The target is an arsenate reductase (glutathione/glutaredoxin) from Yarrowia, or possibly one domain of it. The binder is a minibinder of 68 residues.

Target sequence: MMTTAISPTTLRTWMDGAKRVCVVDVRDDDYNQGGHIRGAVNFPSANFTKSFEDLVETSASAEAVVFHCQFSQVRGPQCARYYESKIKALDSFKGQEVCVLSGGFNSWYDEFACTKYIER

Starting binder: DRRLREMERIIRDFARDYRNGRVNPREFARERGIPVRYADNASDDRVFDAVYMYLYRQYRDYKRRNGQ

Computed backbone of the complex, before any changes:
Amino acid sequence: MMTTAISPTTLRTWMDGAKRVCVVDVRDDDYNQGGHIRGAVNFPSANFTKSFEDLVETSASAEAVVFHCQFSQVRGPQCARYYESKIKALDSFKGQEVCVLSGGFNSWYDEFACTKYIER
Amino acid sequence: DRRLREMERIIRDFARDYRNGRVNPREFARERGIPVRYADNASDDRVFDAVYMYLYRQYRDYKRRNGQ
Repeated sequence: MMTTAISPTTLRTWMDGAKRVCVVDVRDDDYNQGGHIRGAVNFPSANFTKSFEDLVETSASAEAVVFHCQFSQVRGPQCARYYESKIKALDSFKGQEVCVLSGGFNSWYDEFACTKYIER
Repeated sequence: DRRLREMERIIRDFARDYRNGRVNPREFARERGIPVRYADNASDDRVFDAVYMYLYRQYRDYKRRNGQ
């Protein structure tokens, strides 16, 4: 298991810095309830495997790809593990860091509600 | 605070047991009288999220009332 859990504070720091980060929100019909993380892309978990190639293209320049769902207890980690296993099999794999946002959107919202770090 | 630690344990164990296939979230809620609502055809993952949210809110509200 190579996926790393990161805190909301760490992700905020990455977003404000030079690190190229792709935030992947895998929520389904619960997506955008309360908003979403600034700049996040939505790849719903229900169709994640069908969307894998599109995500690879979207995240191609990212040094880190950070997955989350509502709580990062089930869907987020599952999608992160799938992505990591598949990306490592590609001949072009360049050591992209695959992470899970600890506590999911719930923890993000608890920390950053009413800030620029939430989009609607 | 012993109650706060017990609530943390319940939440952690519920999530772990669900991931490992050892708990049914509908039965978990029913056995404990947890008053969550979900669609009749809701997936187990969505029921899990609803029950998890309830437990987390109880924990957060208790923590706030007790100055933690």

The site on the target combines the loop residues D28, D29, D30, Q70, F71, Q73 and V74 with the helical residues R75, Q78, N106 and D110. The starting binder meets it with Y18 and R19 from helix 1, and with R46, F48, D49, Y52, M53, Y56 and R60 from helix 3.

All structures and effects here come from comparing predicted interfaces, and none is measured. Each mutant is made from, and judged against, the working design, meaning the best so far.

What happens when Y18L and M53F are made together?

Result: Predicted affinity is lower. In the starting binder, Y18 in helix 1 rests against the target's V74, and M53 in helix 3 against its F71. The mutant cannot be placed reliably, so its contacts are unknown. Either the lost tyrosine ring or the stiffer phenylalanine could be responsible, and neither change is kept.

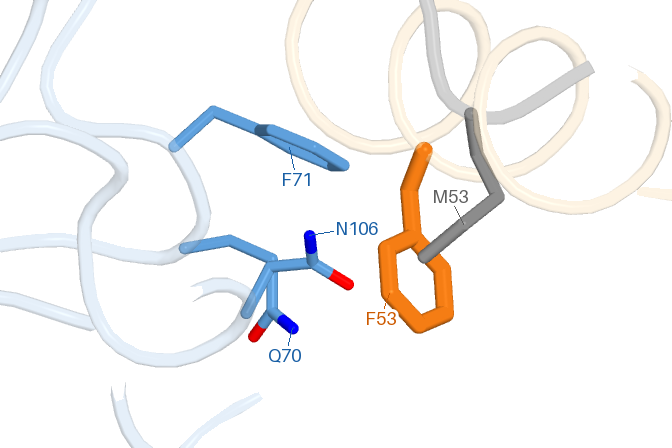
M53F is shown near the target's Q70, F71 and N106, with the old side chain gray, the new one orange and target residues blue. The close-ups each come from a single predicted structure, whose polar contacts are dashed; the text goes by what most predictions agree on, which may be fewer bonds.

How does Y52I fare?

Result: The mutant is predicted to bind more weakly. Y52, in helix 3, lies against the target's F71 and Q73, whereas isoleucine yields no dependable binding position. A short, branched side chain probably cannot cover both residues as a flat ring does. Y52 stays.

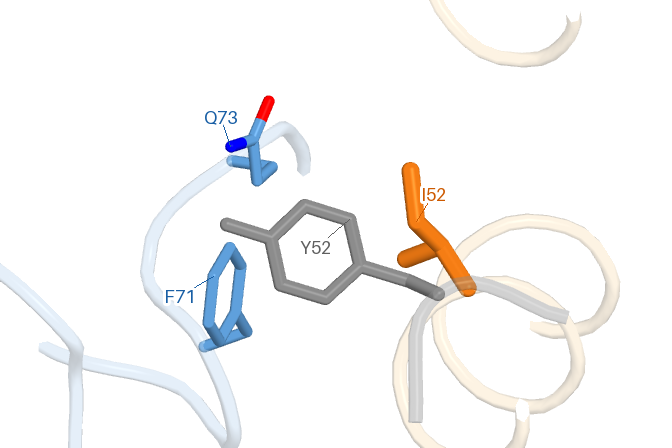
Y52I is shown with the target's F71 and Q73.

What does Y56D do, a turn further along helix 3?

Result: The change is predicted to be harmless, though no improvement. Y56 contacts the target's N106 and hydrogen-bonds to its D110, while aspartate only grazes F71 and N106. Elsewhere, binder D45 settles against the target's V74 and R75, and binder R46 gains a salt bridge to D30, which may offset the loss. The working design keeps tyrosine.

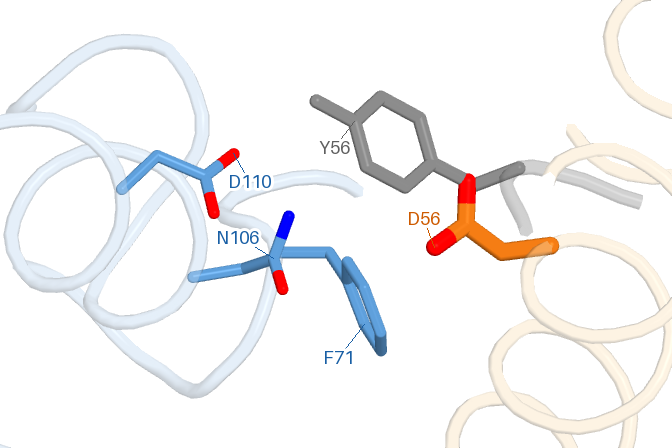
Y56D is shown with the target's F71, N106 and D110.

What is the effect of M53R?

Result: Predicted affinity is essentially unchanged. Arginine leans on the target's F71 as methionine does, and binder Y52 gains a hydrogen bond to the target's Q73. The flexible carbon stem of arginine can plausibly stand in for methionine. The change is not adopted.

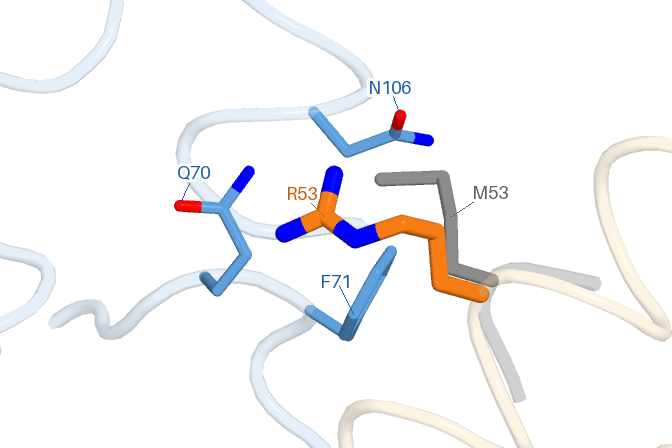
M53R is shown with the target's Q70, F71 and N106.

What about R46W combined with R60K?

Result: The modelled interface deteriorates. These helix 3 arginines form salt bridges, R46 with the target's D29 and R60 with its D110, and R46 also presses against D30. No trustworthy complex emerges for the mutant. Tryptophan removes a positive charge while lysine retains one, making R46W the likelier cause, although the pair cannot settle this. Both are discarded.

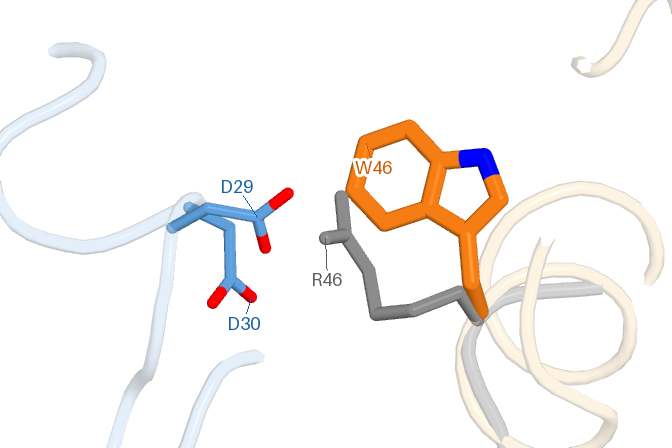
R46W, with the mutant overlaid on the earlier design's pose, is shown by the target's D29 and D30.

What comes of I34R, in a binder loop?

Result: Predicted affinity increases. Neither isoleucine nor arginine makes lasting contact with the target, but binder R46 now forms a salt bridge with the target's D30 as well as D29. The effect appears indirect, perhaps through the loop's shape or the added positive charge. I34R joins the working design.

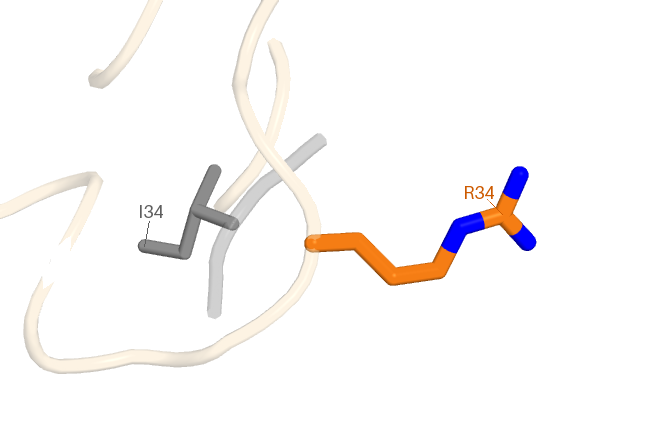
I34R is shown with the old binder overlaid on the new pose and no target residue near enough to draw.

How does the design respond to A15L with R46Y?

Result: Predicted affinity is far lower. A15, in helix 1, only brushes the target's Q73, while R46 pairs with its D29 and D30. The mutant's placement is too uncertain to read contacts from. Tyrosine cannot form those salt bridges, and leucine might also crowd the interface, but their effects are not separated. Neither is retained.

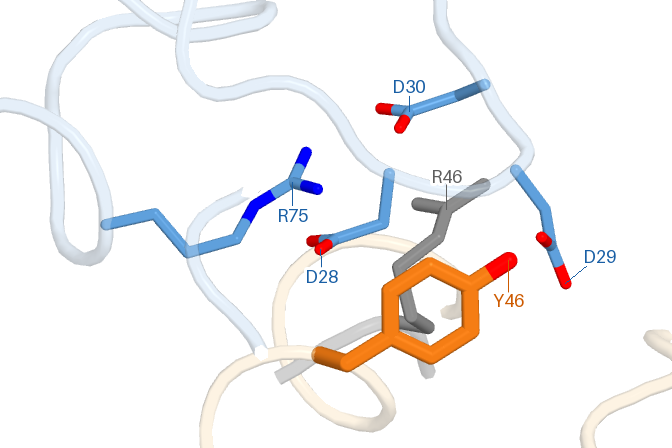
R46Y is shown with the target's D28, D29, D30 and R75.

What follows from Y18D?

Result: The change is predicted to be very harmful. The ring of Y18 covers the target's V74, and with aspartate the binder finds no convincing position. A small, charged group is a poor partner for valine. Since the mutant containing Y18L also does worse, the size of the ring may matter along with its hydrophobicity. Y18 remains.

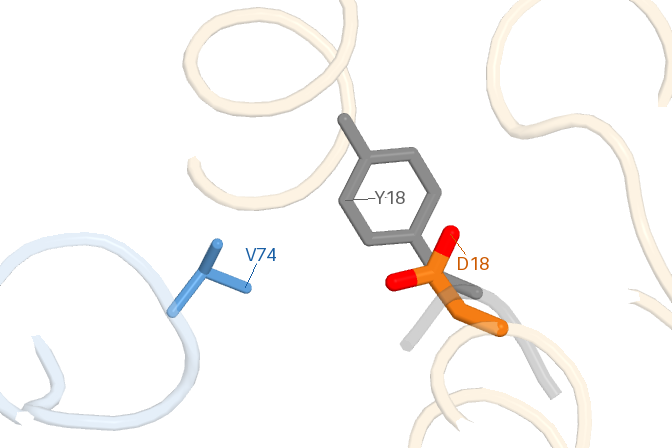
Y18D is shown with the target's V74.

What does R46H do on its own?

Result: The mutant is predicted to bind much more weakly, and it has no reliable placement. Histidine is shorter than arginine and mostly uncharged at neutral pH, so it probably cannot bridge the target's D29 and D30. Arginine is favored here even though the target's R75, also positive, lies nearby. R46 is kept.

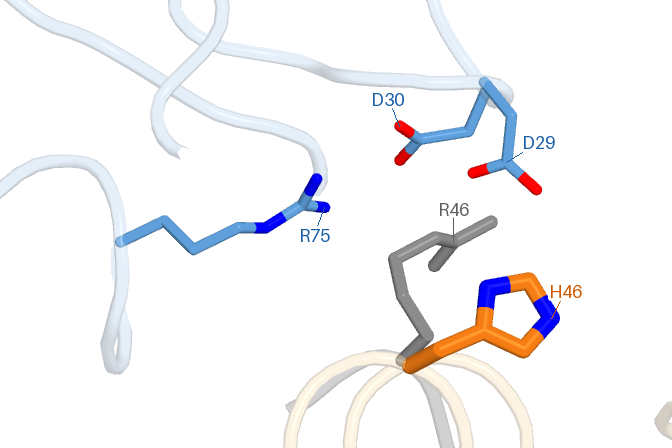
R46H, with the mutant overlaid on the earlier design's pose, is shown by the target's D29, D30 and R75.

What happens with A39P, in the loop before helix 3?

Result: The modelled interface improves greatly. Alanine has no consistent contact, whereas proline sits against the target's D29. Helix 3 also adjusts: binder D45 now meets the target's V74, D49 meets R75, and M53 meets Q70. Binder D49 loses a contact with the target's F71, and Y56 loses its hydrogen bond to D110.

Proline restricts the backbone, so it may hold the loop in a shape that seats the helix better. A39P is carried forward alongside I34R.

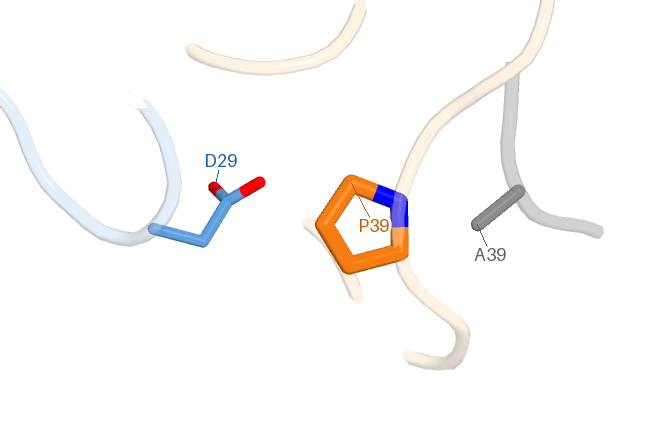
A39P is shown with the target's D29.

How does Y56W compare with this working design?

Result: Predicted affinity holds steady. Y56 now lies against the target's F71 and N106 and hydrogen-bonds to N106. Tryptophan touches both residues but lacks that bond. Together with the neutral Y56D, this suggests that the position depends little on a particular hydrogen bond. The change is left out.

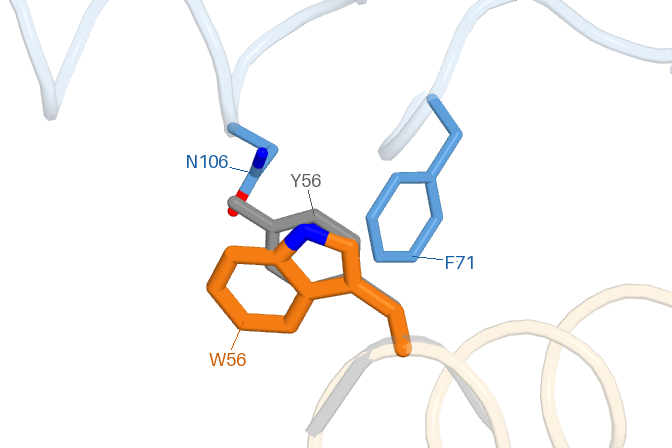
Y56W is shown with the target's F71 and N106.

What is the outcome of P39I together with D49Y?

Result: Predicted affinity decreases sharply. P39 rests on the target's D29, and D49 in helix 3 forms a salt bridge with its R75, despite lying near the like-charged D30. The mutant gives no credible arrangement. It loses both the proline's rigidity and a charge pair, and either could account for the drop. Both changes are set aside.

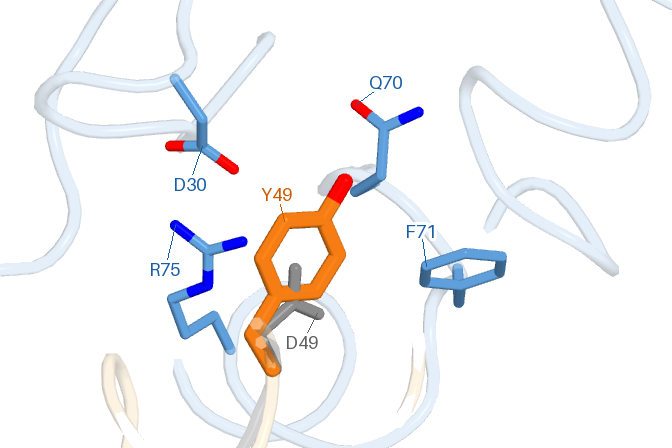
D49Y, with the mutant overlaid on the earlier design's pose, is shown by the target's D30, Q70, F71 and R75.

What do I11L and F14Y do together in helix 1?

Result: The pair is predicted to be helpful. Neither position touches the target consistently, before or after, but binder R19 gains a hydrogen bond to the backbone of the target's Q73. Altered packing within the binder may position helix 1 better, though neither change can be credited alone. Both enter the working design.

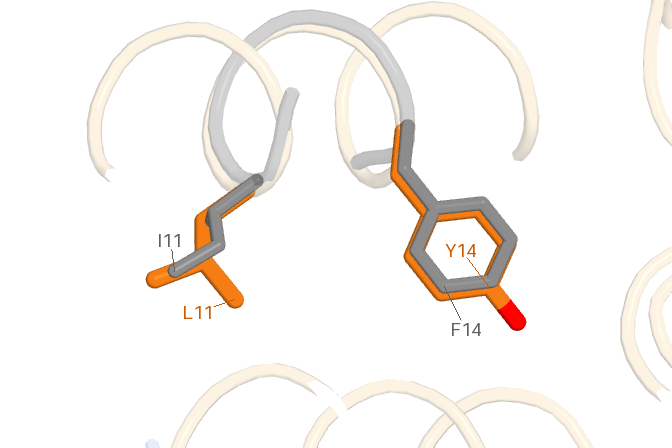
I11L and F14Y are shown with no target residue near enough to draw.

What difference does M53Q make?

Result: The modelled interface is about as good as before. Methionine reaches the target's Q70 and F71, while glutamine keeps only F71. As with arginine, a flexible, unbranched side chain seems sufficient even with a polar tip. Methionine stays.

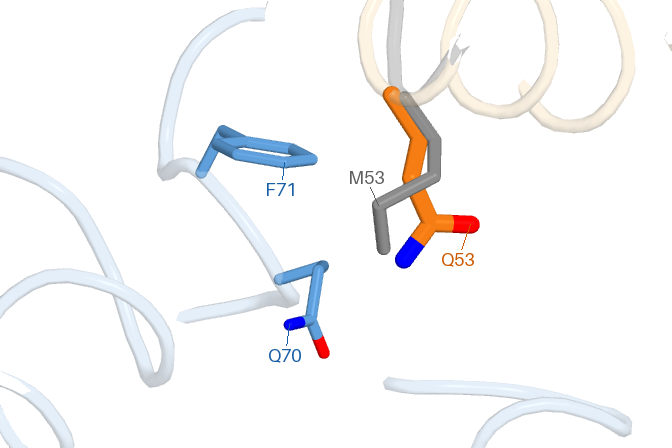
M53Q is shown with the target's Q70 and F71.

And if D45A accompanies M53Q?

Result: Predicted affinity is much the same. D45, in helix 3, lies against the target's V74, whereas alanine only skims V74, R75 and Q78. Binder Q53 again touches the target's F71 without Q70. Because M53Q alone is neutral, the aspartate appears to contribute little. Neither change is taken up.

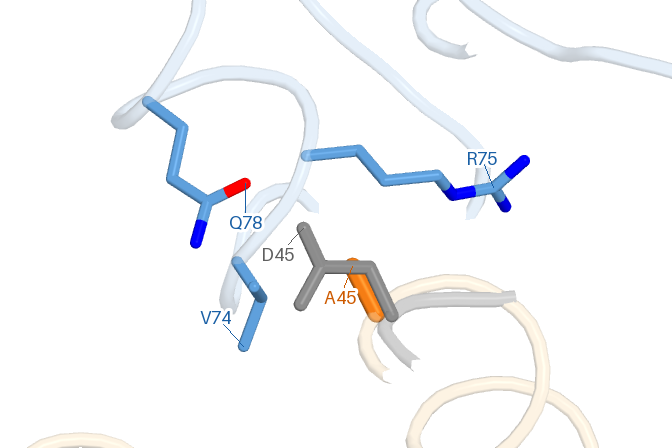
D45A is shown with the target's V74, R75 and Q78.

How does the charge reversal R46E turn out?

Result: Predicted affinity is much lower, and the model cannot settle on a complex. Where arginine forms salt bridges with the target's D29 and D30, glutamate would be expected to repel both. Any attraction to the target's R75 seems unable to compensate. Every mutant lacking R46 does worse, and the arginine stays.

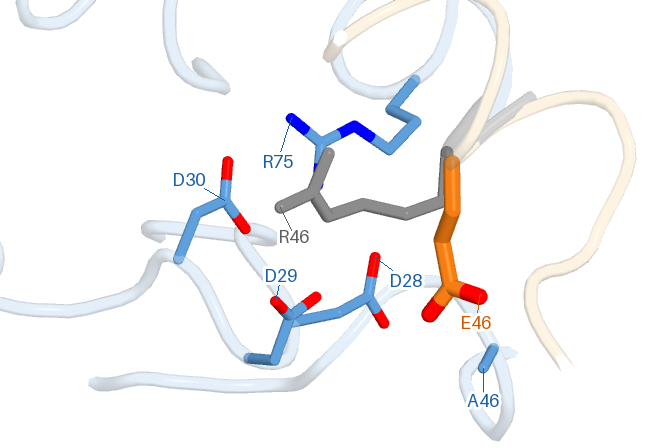
R46E, with the mutant overlaid on the earlier design's pose, is shown by the target's D28, D29, D30, A46 and R75.

What happens when Y52L is paired with Y56S?

Result: The modelled interface deteriorates badly. Both new helix 3 side chains still touch the target's F71, but position 52 loses Q73, and position 56 loses its contact and hydrogen bond with N106. Binder R60 picks up a hydrogen bond to the target's N106, while R19 loses its bond to the Q73 backbone.

Y52I is harmful alone and position 56 tolerates two other replacements, so Y52L is the stronger suspect, though it is not tested separately. Both tyrosines are retained.

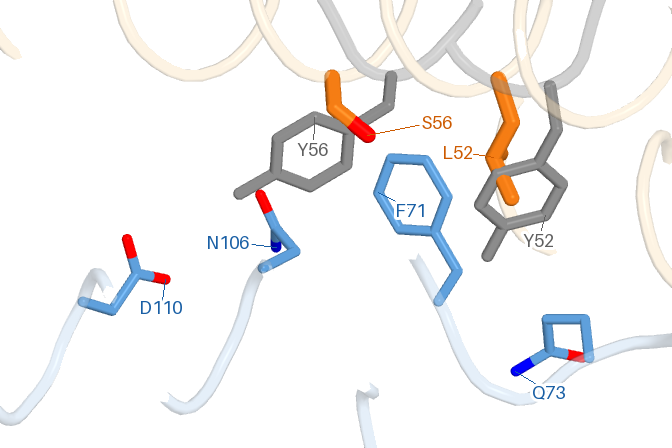
Y52L and Y56S are shown with the target's F71, Q73, N106 and D110.

The best design overall carries I11L, F14Y, I34R and A39P. It is predicted to bind far more tightly than the starting binder, and its interface is modelled with confidence.

Final binder: DRRLREMERILRDYARDYRNGRVNPREFARERGRPVRYPDNASDDRVFDAVYMYLYRQYRDYKRRNGQ

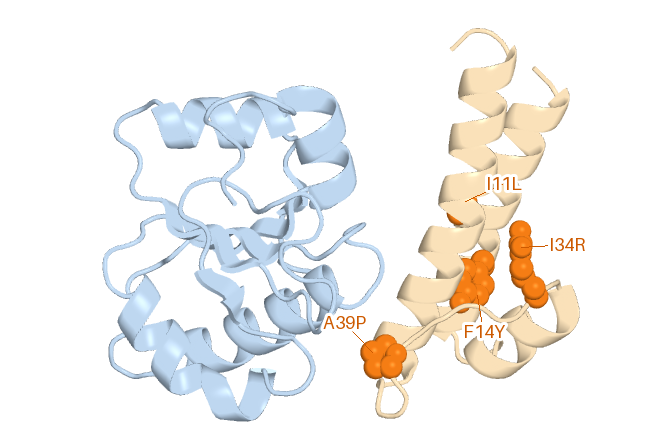
The whole final complex is shown with the target pale blue, the binder pale orange and the side chains that differ from the start as orange spheres.

What does this target want from a binder?

The predictions favor arginine at binder position 46, reaching the target's D29 and D30, and tyrosine rings at 18 and 52, covering its V74 and its F71 and Q73 respectively. Binder F48 against the target's Q73 and V74, R19 bonded to the Q73 backbone, and D49 paired with R75 support this core, although none is tested alone.

The predicted gains come from outside these anchors: proline at binder position 39, beside the target's D29, and R34 and the L11/Y14 pair, which presumably act indirectly. Binder positions 45, 53 and 56 are more forgiving, accepting alanine at 45, arginine or glutamine at 53, and aspartate or tryptophan at 56, all without gain.

The predictions argue against neutral or acidic replacements at binder position 46, a small charged side chain at 18, a branched aliphatic one at 52, and giving up P39 and D49 together.